Designing a Minibinder for a Burkholderia RimI-like Enzyme

The target is a RimI-like acetylase from Burkholderia, possibly one domain of a longer protein. The site spans helices, strands and loops, mixing charged and hydrophobic side chains.

Target sequence: MSGISIRSANIDDAQAIADFHVKVWRHTYRDLAPAQAHAVLDERYRGKRWQEKLASNDGDQLVLIAQTDDRIVGIGAAGAPSEPIFDGRGEIKFLYVDPEFKRRGIGRKLLAQLATHLRRLRYQGAALSVVNGNASAIAFYEALNARFAGEYVDAGPIWRSYNIVMVWDDLANLI

Starting binder, 63 residues: SLKEEAEALVQAAVAYLAKTYGLTPEQREILIEQFREWLEEYAGYSEEGIEEFKRSVEKLGRH

Modelled complex:
């Protein structure tokens, strides 16, 4: 990970995070998401959403940036569970790494810091949803000993993705 | 009717999103069509479906 640092996001990062998020999202879901999702979920929309998220006083939220000297190469976020199927575990809400920077330990280091945060908040485990068909993400979580814990269809309204739930019952495995 | 109420809600939701997030006319038309389809095919024209629609709009693009 030479030349890459990880830090907490602040509100001034909102647009840079949004631009990165759109880039990696479009790449990741290019063959999975419908065209209307790609069209609506653009840098302007996500920029406003990230401003809202980073201005939030949500005490469980943590947003991390992995960056080089001059650009974002990864983002991670964790917080309170957003779906009942997570069964009270802390949620990993985002974990994206620039495709050009994969296999350098960035995802694992982001996830370890997110898990440390969830443990500090007294969560016993972690959960996430991953879109069915995102084979590289599923393989990554399996290599970190996540287990399958269910499936659900996202409510939408623009993309009712088919999601699988992957969990860890002991956060120590991620730290 | 609940169907007329839902149509008004779709229009109000898209107007809110467009003002708040700066949607283009093309994005507005996409959302109107998608929200109508969502209500017809998934949530239904009921009080419960309308409430589910409102919650789902708040989560647009959360991932």
């Amino acid at each position: 990970m030479s030349g890459i640092s990880i830090r907490s996001a602040n509100i001034d990062d909102a647009q840079a995070i949004a631009d990165f998020h759109v880039k990696v999202w479009r790449h990741t879901y290019r063959d999975l998401a419908p065209a209307q999702a790609h069209a609506v979920l653009d840098e302007r929309y996500r920029g406003k959403r990230w401003q809202e998220k980073l201005a939030s006083n949500d005490g469980d939220q943590l947003v991390l940036i992995a960056q080089t000297d001059d650009r974002i190469v990864g983002i991670g976020a964790a917080g309170a569970p957003s779906e009942p199927i997570f069964d009270g575990r802390g949620e990993i809400k985002f974990l994206y790494v620039d495709p050009e920077f994969k296999r350098r330990g960035i995802g694992r280091k982001l996830l370890a810091q997110l898990a440390t945060h969830l443990r500090r908040l007294r969560y016993q485990g972690a959960a996430l949803s991953v879109v069915n068909g995102n084979a590289s993400a599923i393989a990554f979580y399996e290599a970190l000993n996540a287990r399958f814990a269910g499936e659900y269809v996202d409510a939408g309204p623009i993309w009712r993705s088919y999601n699988i739930v992957m969990v860890w019952d002991d956060l120590a495995n991620l730290i | 009717s609940l169907k007329e109420e839902a149509e008004a809600l779709v229009q109000a939701a898209v107007a809110y999103l467009a003002k708040t997030y700066g949607l283009t006319p093309e994005q507005r038309e996409i959302l109107i069509e998608q929200f109508r389809e969502w209500l017809e095919e998934y949530a239904g024209y009921s009080e419960e479906g309308i409430e589910e629609f409102k919650r789902s709009v708040e989560k647009l693009g959360r991932h």

All structures and binding changes here come from a prediction model and its score for each interface, not from experiments. Each round mutates the template, meaning the best binder so far, and is compared with it.

What happens when leucine 60 to alanine is tried in the binder's tail? Predicted affinity decreases sharply. Leu60 rests against the target's Tyr45, Pro157 and Ile158. Alanine keeps the backbone hydrogen bond to Tyr45 but packs only against Ile158, so it is probably too small for this hydrophobic patch.

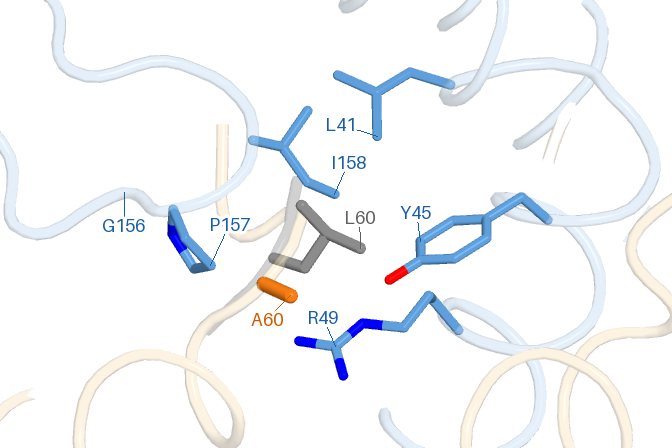
Leucine 60 (gray) to alanine (orange), with target residues including Tyr45, Pro157 and Ile158 in blue. Only one of the repeated predictions is pictured each time, with dashes for its possible hydrogen bonds; the text counts only contacts that most of the models share.

How does the neighboring mutation, glycine 61 to tyrosine, fare? The modelled interaction gets weaker. The ring finds contacts with the target's Trp25, Asp154, Trp159 and Ser161, but two backbone hydrogen bonds disappear: Gly61's to target Arg46 and Leu60's to target Tyr45. The new contacts apparently cannot compensate.

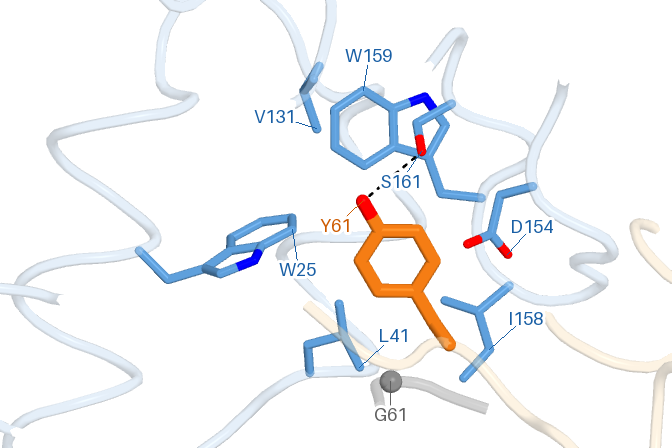
Glycine 61 to tyrosine, near target Trp25, Asp154, Trp159 and Ser161.

In the second helix, what does glutamine 27 to arginine do? The variant is far inferior by the score. Gln27 hydrogen-bonds to the target's Asp42 and Ala39 backbone while lying against Val40. Arginine might seem suited to an aspartate, yet the model cannot place this binder reliably.

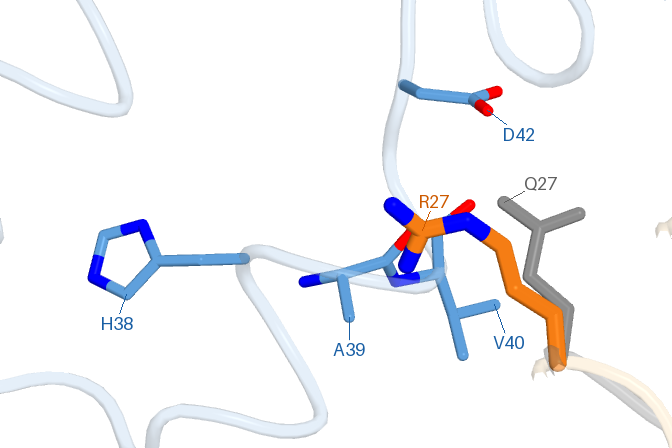
Glutamine 27 to arginine near target Ala39, Val40 and Asp42, with the variant laid onto the earlier pose.

What about combining leucine 23 to glutamine, tryptophan 38 to tyrosine and leucine 60 to histidine? Predicted affinity decreases greatly. Loop position 23 stays peripheral. Tyr38 hydrogen-bonds to the target's Arg160 but loses tryptophan's hold on Ala155 and Pro157, while His60 only grazes the hydrophobic patch. The binder also shifts, and no single mutation can be blamed.

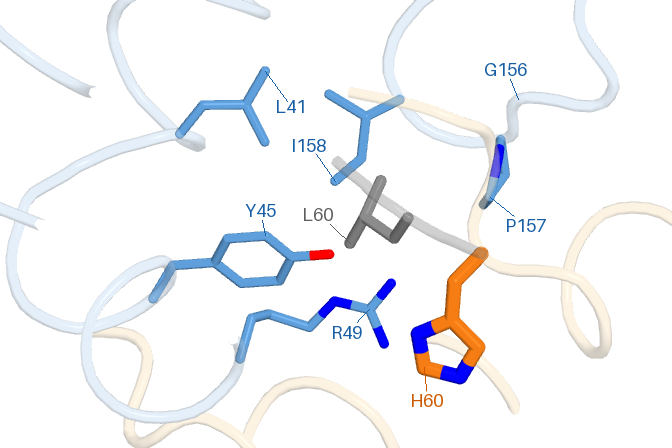
Leucine 60 to histidine, near target Tyr45, Pro157 and Ile158.

How does glycine 61 to methionine compare? The modelled interaction gets much weaker. Methionine makes no lasting contact, and the same two backbone bonds vanish as with tyrosine. The tail may need glycine's flexibility to lie against the target.

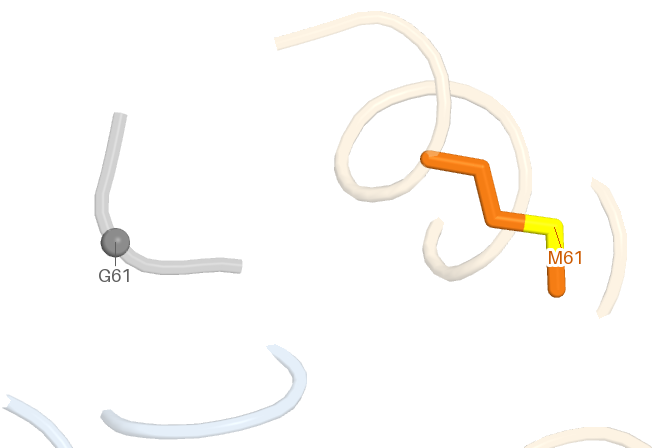
Glycine 61 to methionine, with the old binder laid onto the new pose and no target residue close enough to draw.

What follows from glutamine 34 to methionine, in the second helix? Predicted affinity decreases. Methionine packs against the target's Gln36 and Ile158 but gives up a hydrogen bond to Gln36, and binder Gln27 loses its packing on target Val40. A long, flexible replacement may fit poorly here.

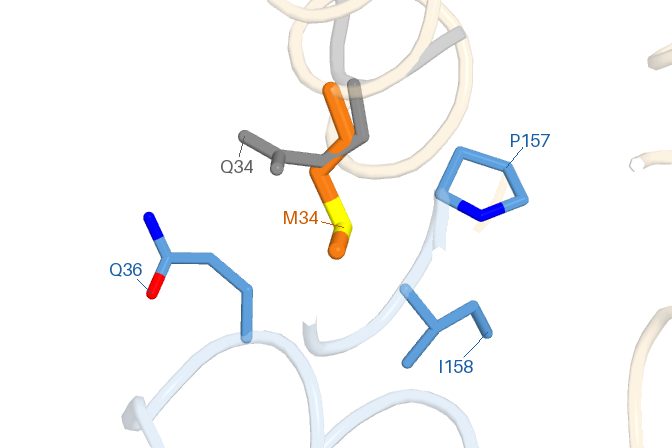
Glutamine 34 to methionine, near target Gln36, Pro157 and Ile158.

In the first helix, what comes of tyrosine 21 to proline? It is far inferior by the score. Tyr21 lies against the target's Tyr45, Lys48, Arg49 and Glu52, hydrogen-bonding to the last two. Proline removes the ring and hydroxyl and may distort the helix, and no trustworthy pose emerges.

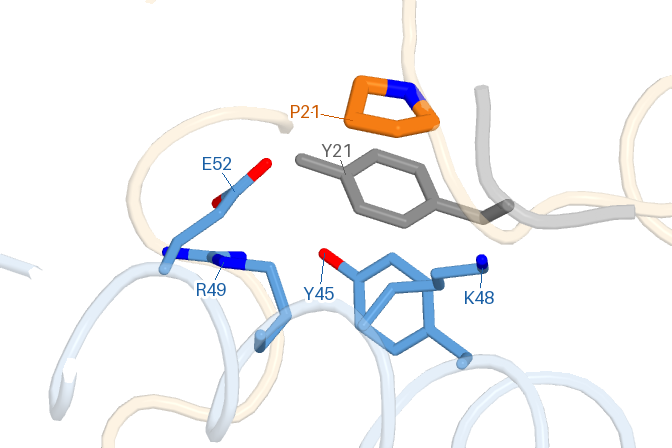
Tyrosine 21 to proline, near target Tyr45, Lys48, Arg49 and Glu52.

What is the effect of glutamine 27 to histidine? Predicted affinity decreases steeply. As with arginine, the binder's placement becomes uncertain. Glutamine's reach and amide group seem particularly suited to bridging the target's Ala39 and Asp42.

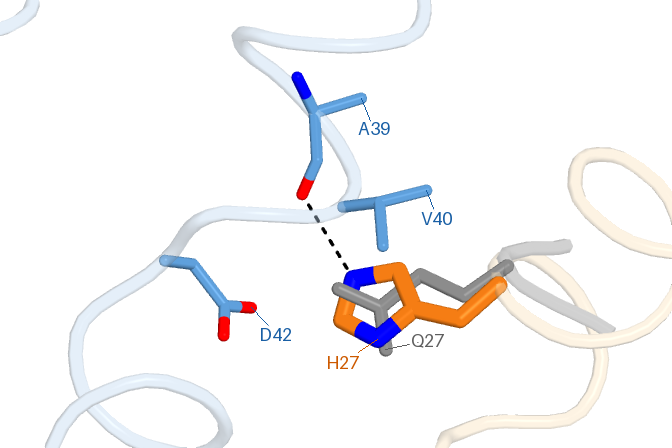
Glutamine 27 to histidine, near target Ala39, Val40 and Asp42.

How do leucine 31 to phenylalanine, lysine 59 to glutamate and arginine 62 to glutamate fare together? The modelled interaction gets far weaker. In the second helix, Phe31 extends leucine's packing on target Val40 to Tyr45 and Ile158. However, Arg62's salt bridges to the target's Glu83 and Asp154 are lost, and both glutamates merely brush its Arg49. Reversing charges near an acidic patch is a plausible cause, though not an isolated one.

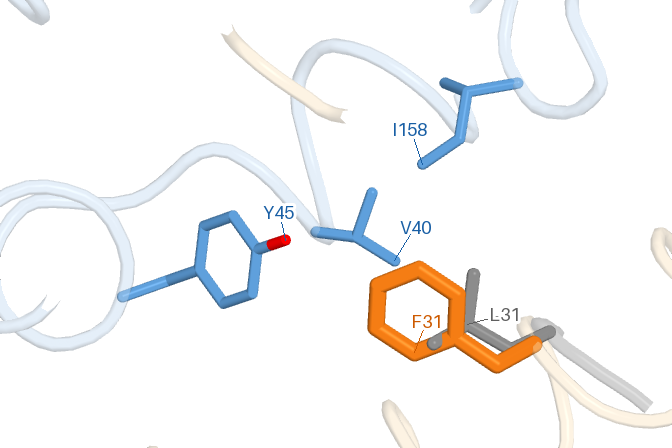
Leucine 31 to phenylalanine, near target Val40, Tyr45 and Ile158.

What does lysine 59 to arginine do in the third helix? Predicted affinity increases, and this variant becomes the template. Lysine only skims the target's Glu83, whereas arginine forms a salt bridge, probably helped by its longer reach and broad charged tip. Binder Ser56 also settles against target Pro157.

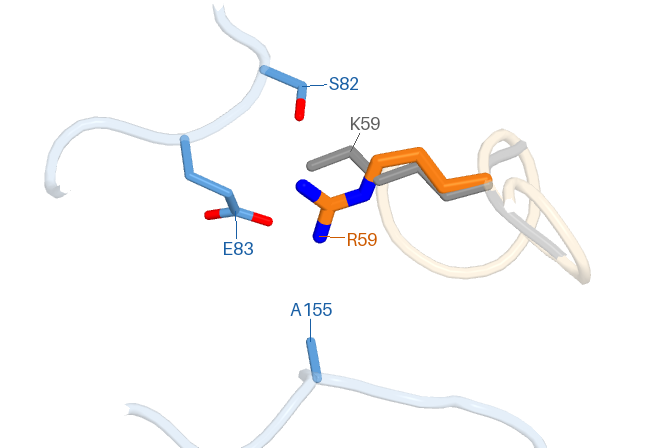
Lysine 59 to arginine, near target Ser82, Glu83 and Ala155.

Next door, what about glutamate 58 to alanine? It is superior by the score and is carried forward. Glu58's backbone hydrogen-bonds to the target's Arg49, which alanine only grazes here, so the contacts do not explain the gain. Alanine's preference for helices might contribute.

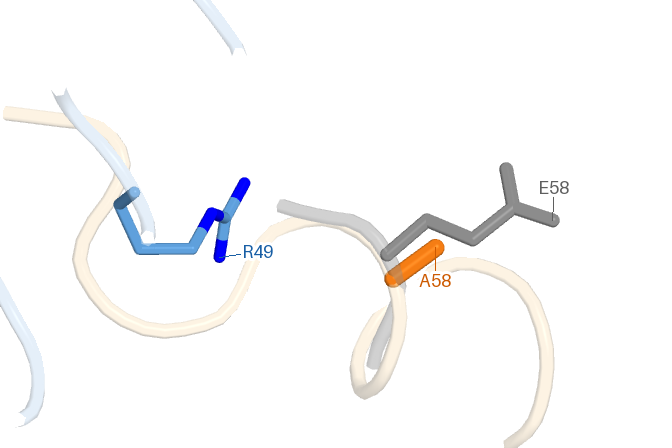
Glutamate 58 to alanine, near target Arg49.

In the second helix, how does tyrosine 42 to lysine fare? The modelled interaction gets weaker. Both side chains pack against the target's Arg160, but lysine brings a like charge close to it, probably causing repulsion. Binder Arg62 also loses its salt bridge to target Asp154.

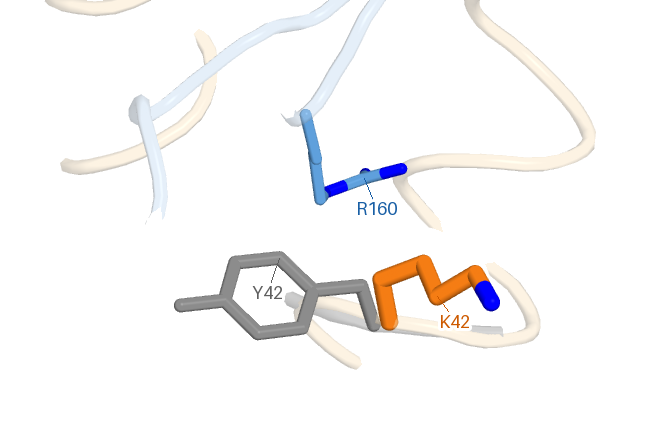
Tyrosine 42 to lysine, near target Arg160.

What results from glutamine 34 to phenylalanine, arginine 59 to lysine and glycine 61 to arginine? Predicted affinity decreases markedly. Phe34 packs against the target's Gln36 and Ile158, as glutamine does in this template, and Lys59 keeps the Glu83 salt bridge. Arg61 finds no stable partner, and the backbone bonds to target Tyr45 and Arg46 break again. Earlier rounds make losing glycine the likeliest cause, although the other mutations may contribute.

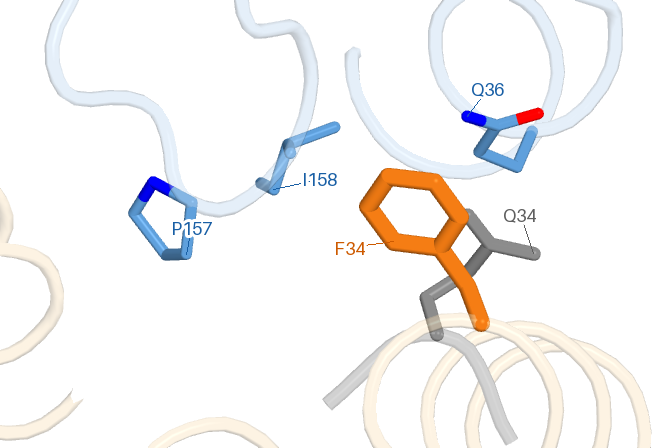
Glutamine 34 to phenylalanine, near target Gln36, Pro157 and Ile158.

And tyrosine 42 to arginine? This is inferior by the score. The packing against target Arg160 gives way to another close pairing of positive charges. Binder Glu41 gains a salt bridge to Arg160, apparently too little to compensate.

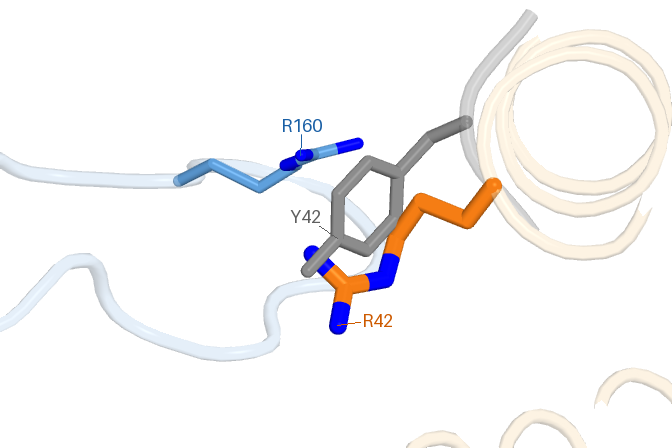
Tyrosine 42 to arginine, near target Arg160.

What happens with isoleucine 32 to leucine, also in the second helix? Predicted affinity is essentially unchanged, and the template stays. Neither of these similar side chains makes lasting contact with the target.

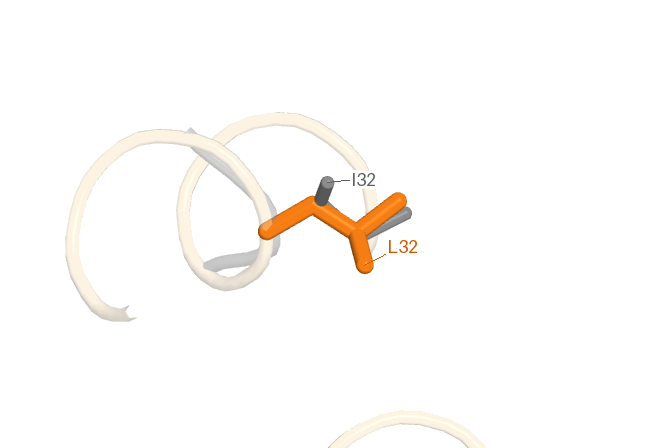
Isoleucine 32 to leucine, with no target residue close enough to draw.

What do glutamine 34 to valine, glutamate 47 to lysine and serine 56 to glycine do together? The modelled interaction gets stronger, and all three enter the template. Compact Val34 keeps the packing on target Gln36 and Ile158 without a side-chain hydrogen bond. In the third helix, position 47 remains out of contact, and Gly56 only skims target Pro157, where serine packed. Binder Tyr21 and Arg59 gain hydrogen bonds to target Arg49 and the Ser82 backbone, respectively. The credit cannot be divided among the mutations.

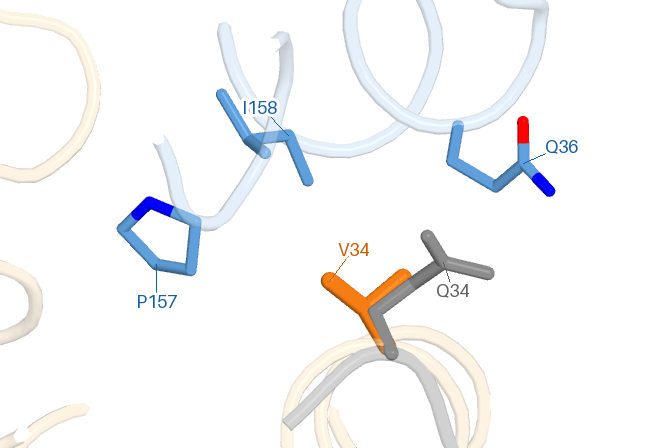
Glutamine 34 to valine, near target Gln36, Pro157 and Ile158.

How does the combination of threonine 20 to arginine, tyrosine 42 to lysine and lysine 54 to arginine fare? It is far inferior by the score. In the first helix, Arg20 turns a glancing contact with target Glu52 into a salt bridge, while position 54 stays out of contact. Lys42 again lies against target Arg160, and binder Trp38 and Leu60 lose packing on target Ala155 and Pro157, respectively. Lys42 is a suspect, having been unfavorable alone, but may not explain the whole drop.

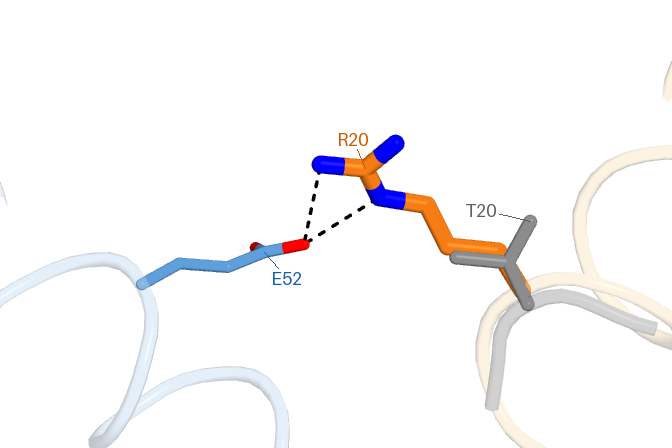
Threonine 20 to arginine, near target Glu52.

The best design carries Val34, Lys47, Gly56, Ala58 and Arg59. It is far superior to the start by the score, and its interface is predicted with confidence.

Final binder: SLKEEAEALVQAAVAYLAKTYGLTPEQREILIEVFREWLEEYAGYSKEGIEEFKRGVARLGRH

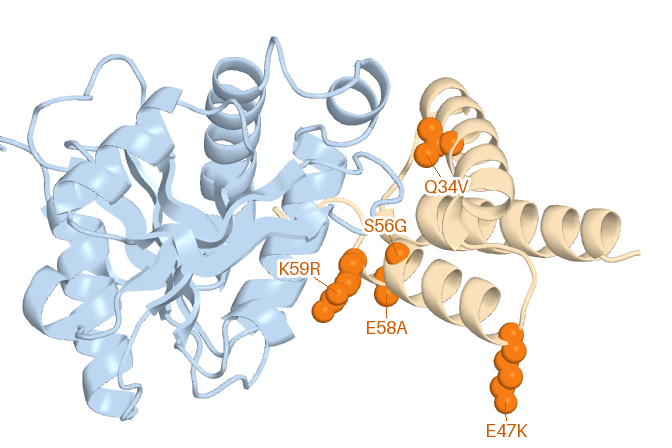
The final complex, with the target pale blue, the binder pale orange and the changed side chains as orange spheres.

For this target, the predictions favor a binder with tyrosine at 21 against the helix bearing Arg49 and Glu52, and glutamine at 27 bridging Ala39 and Asp42. Binder Ile30 and Leu31 cover target Val40, valine is accommodated at 34, and Phe35 and Trp38 rest on target Pro157, though none of these is tested alone.

Near the binder's end, the predictions favor alanine at 58, arginines at 59 and 62 facing the target's acidic Glu83 and Asp154, and leucine at 60 filling the hydrophobic patch. Glycine at 61 appears to let the backbone bond to target Tyr45 and Arg46. They disfavor shrinking Leu60, adding bulk at 61, replacing Tyr21 or Gln27, and putting a positive charge at 42, where neutral tyrosine suits the target's Arg160.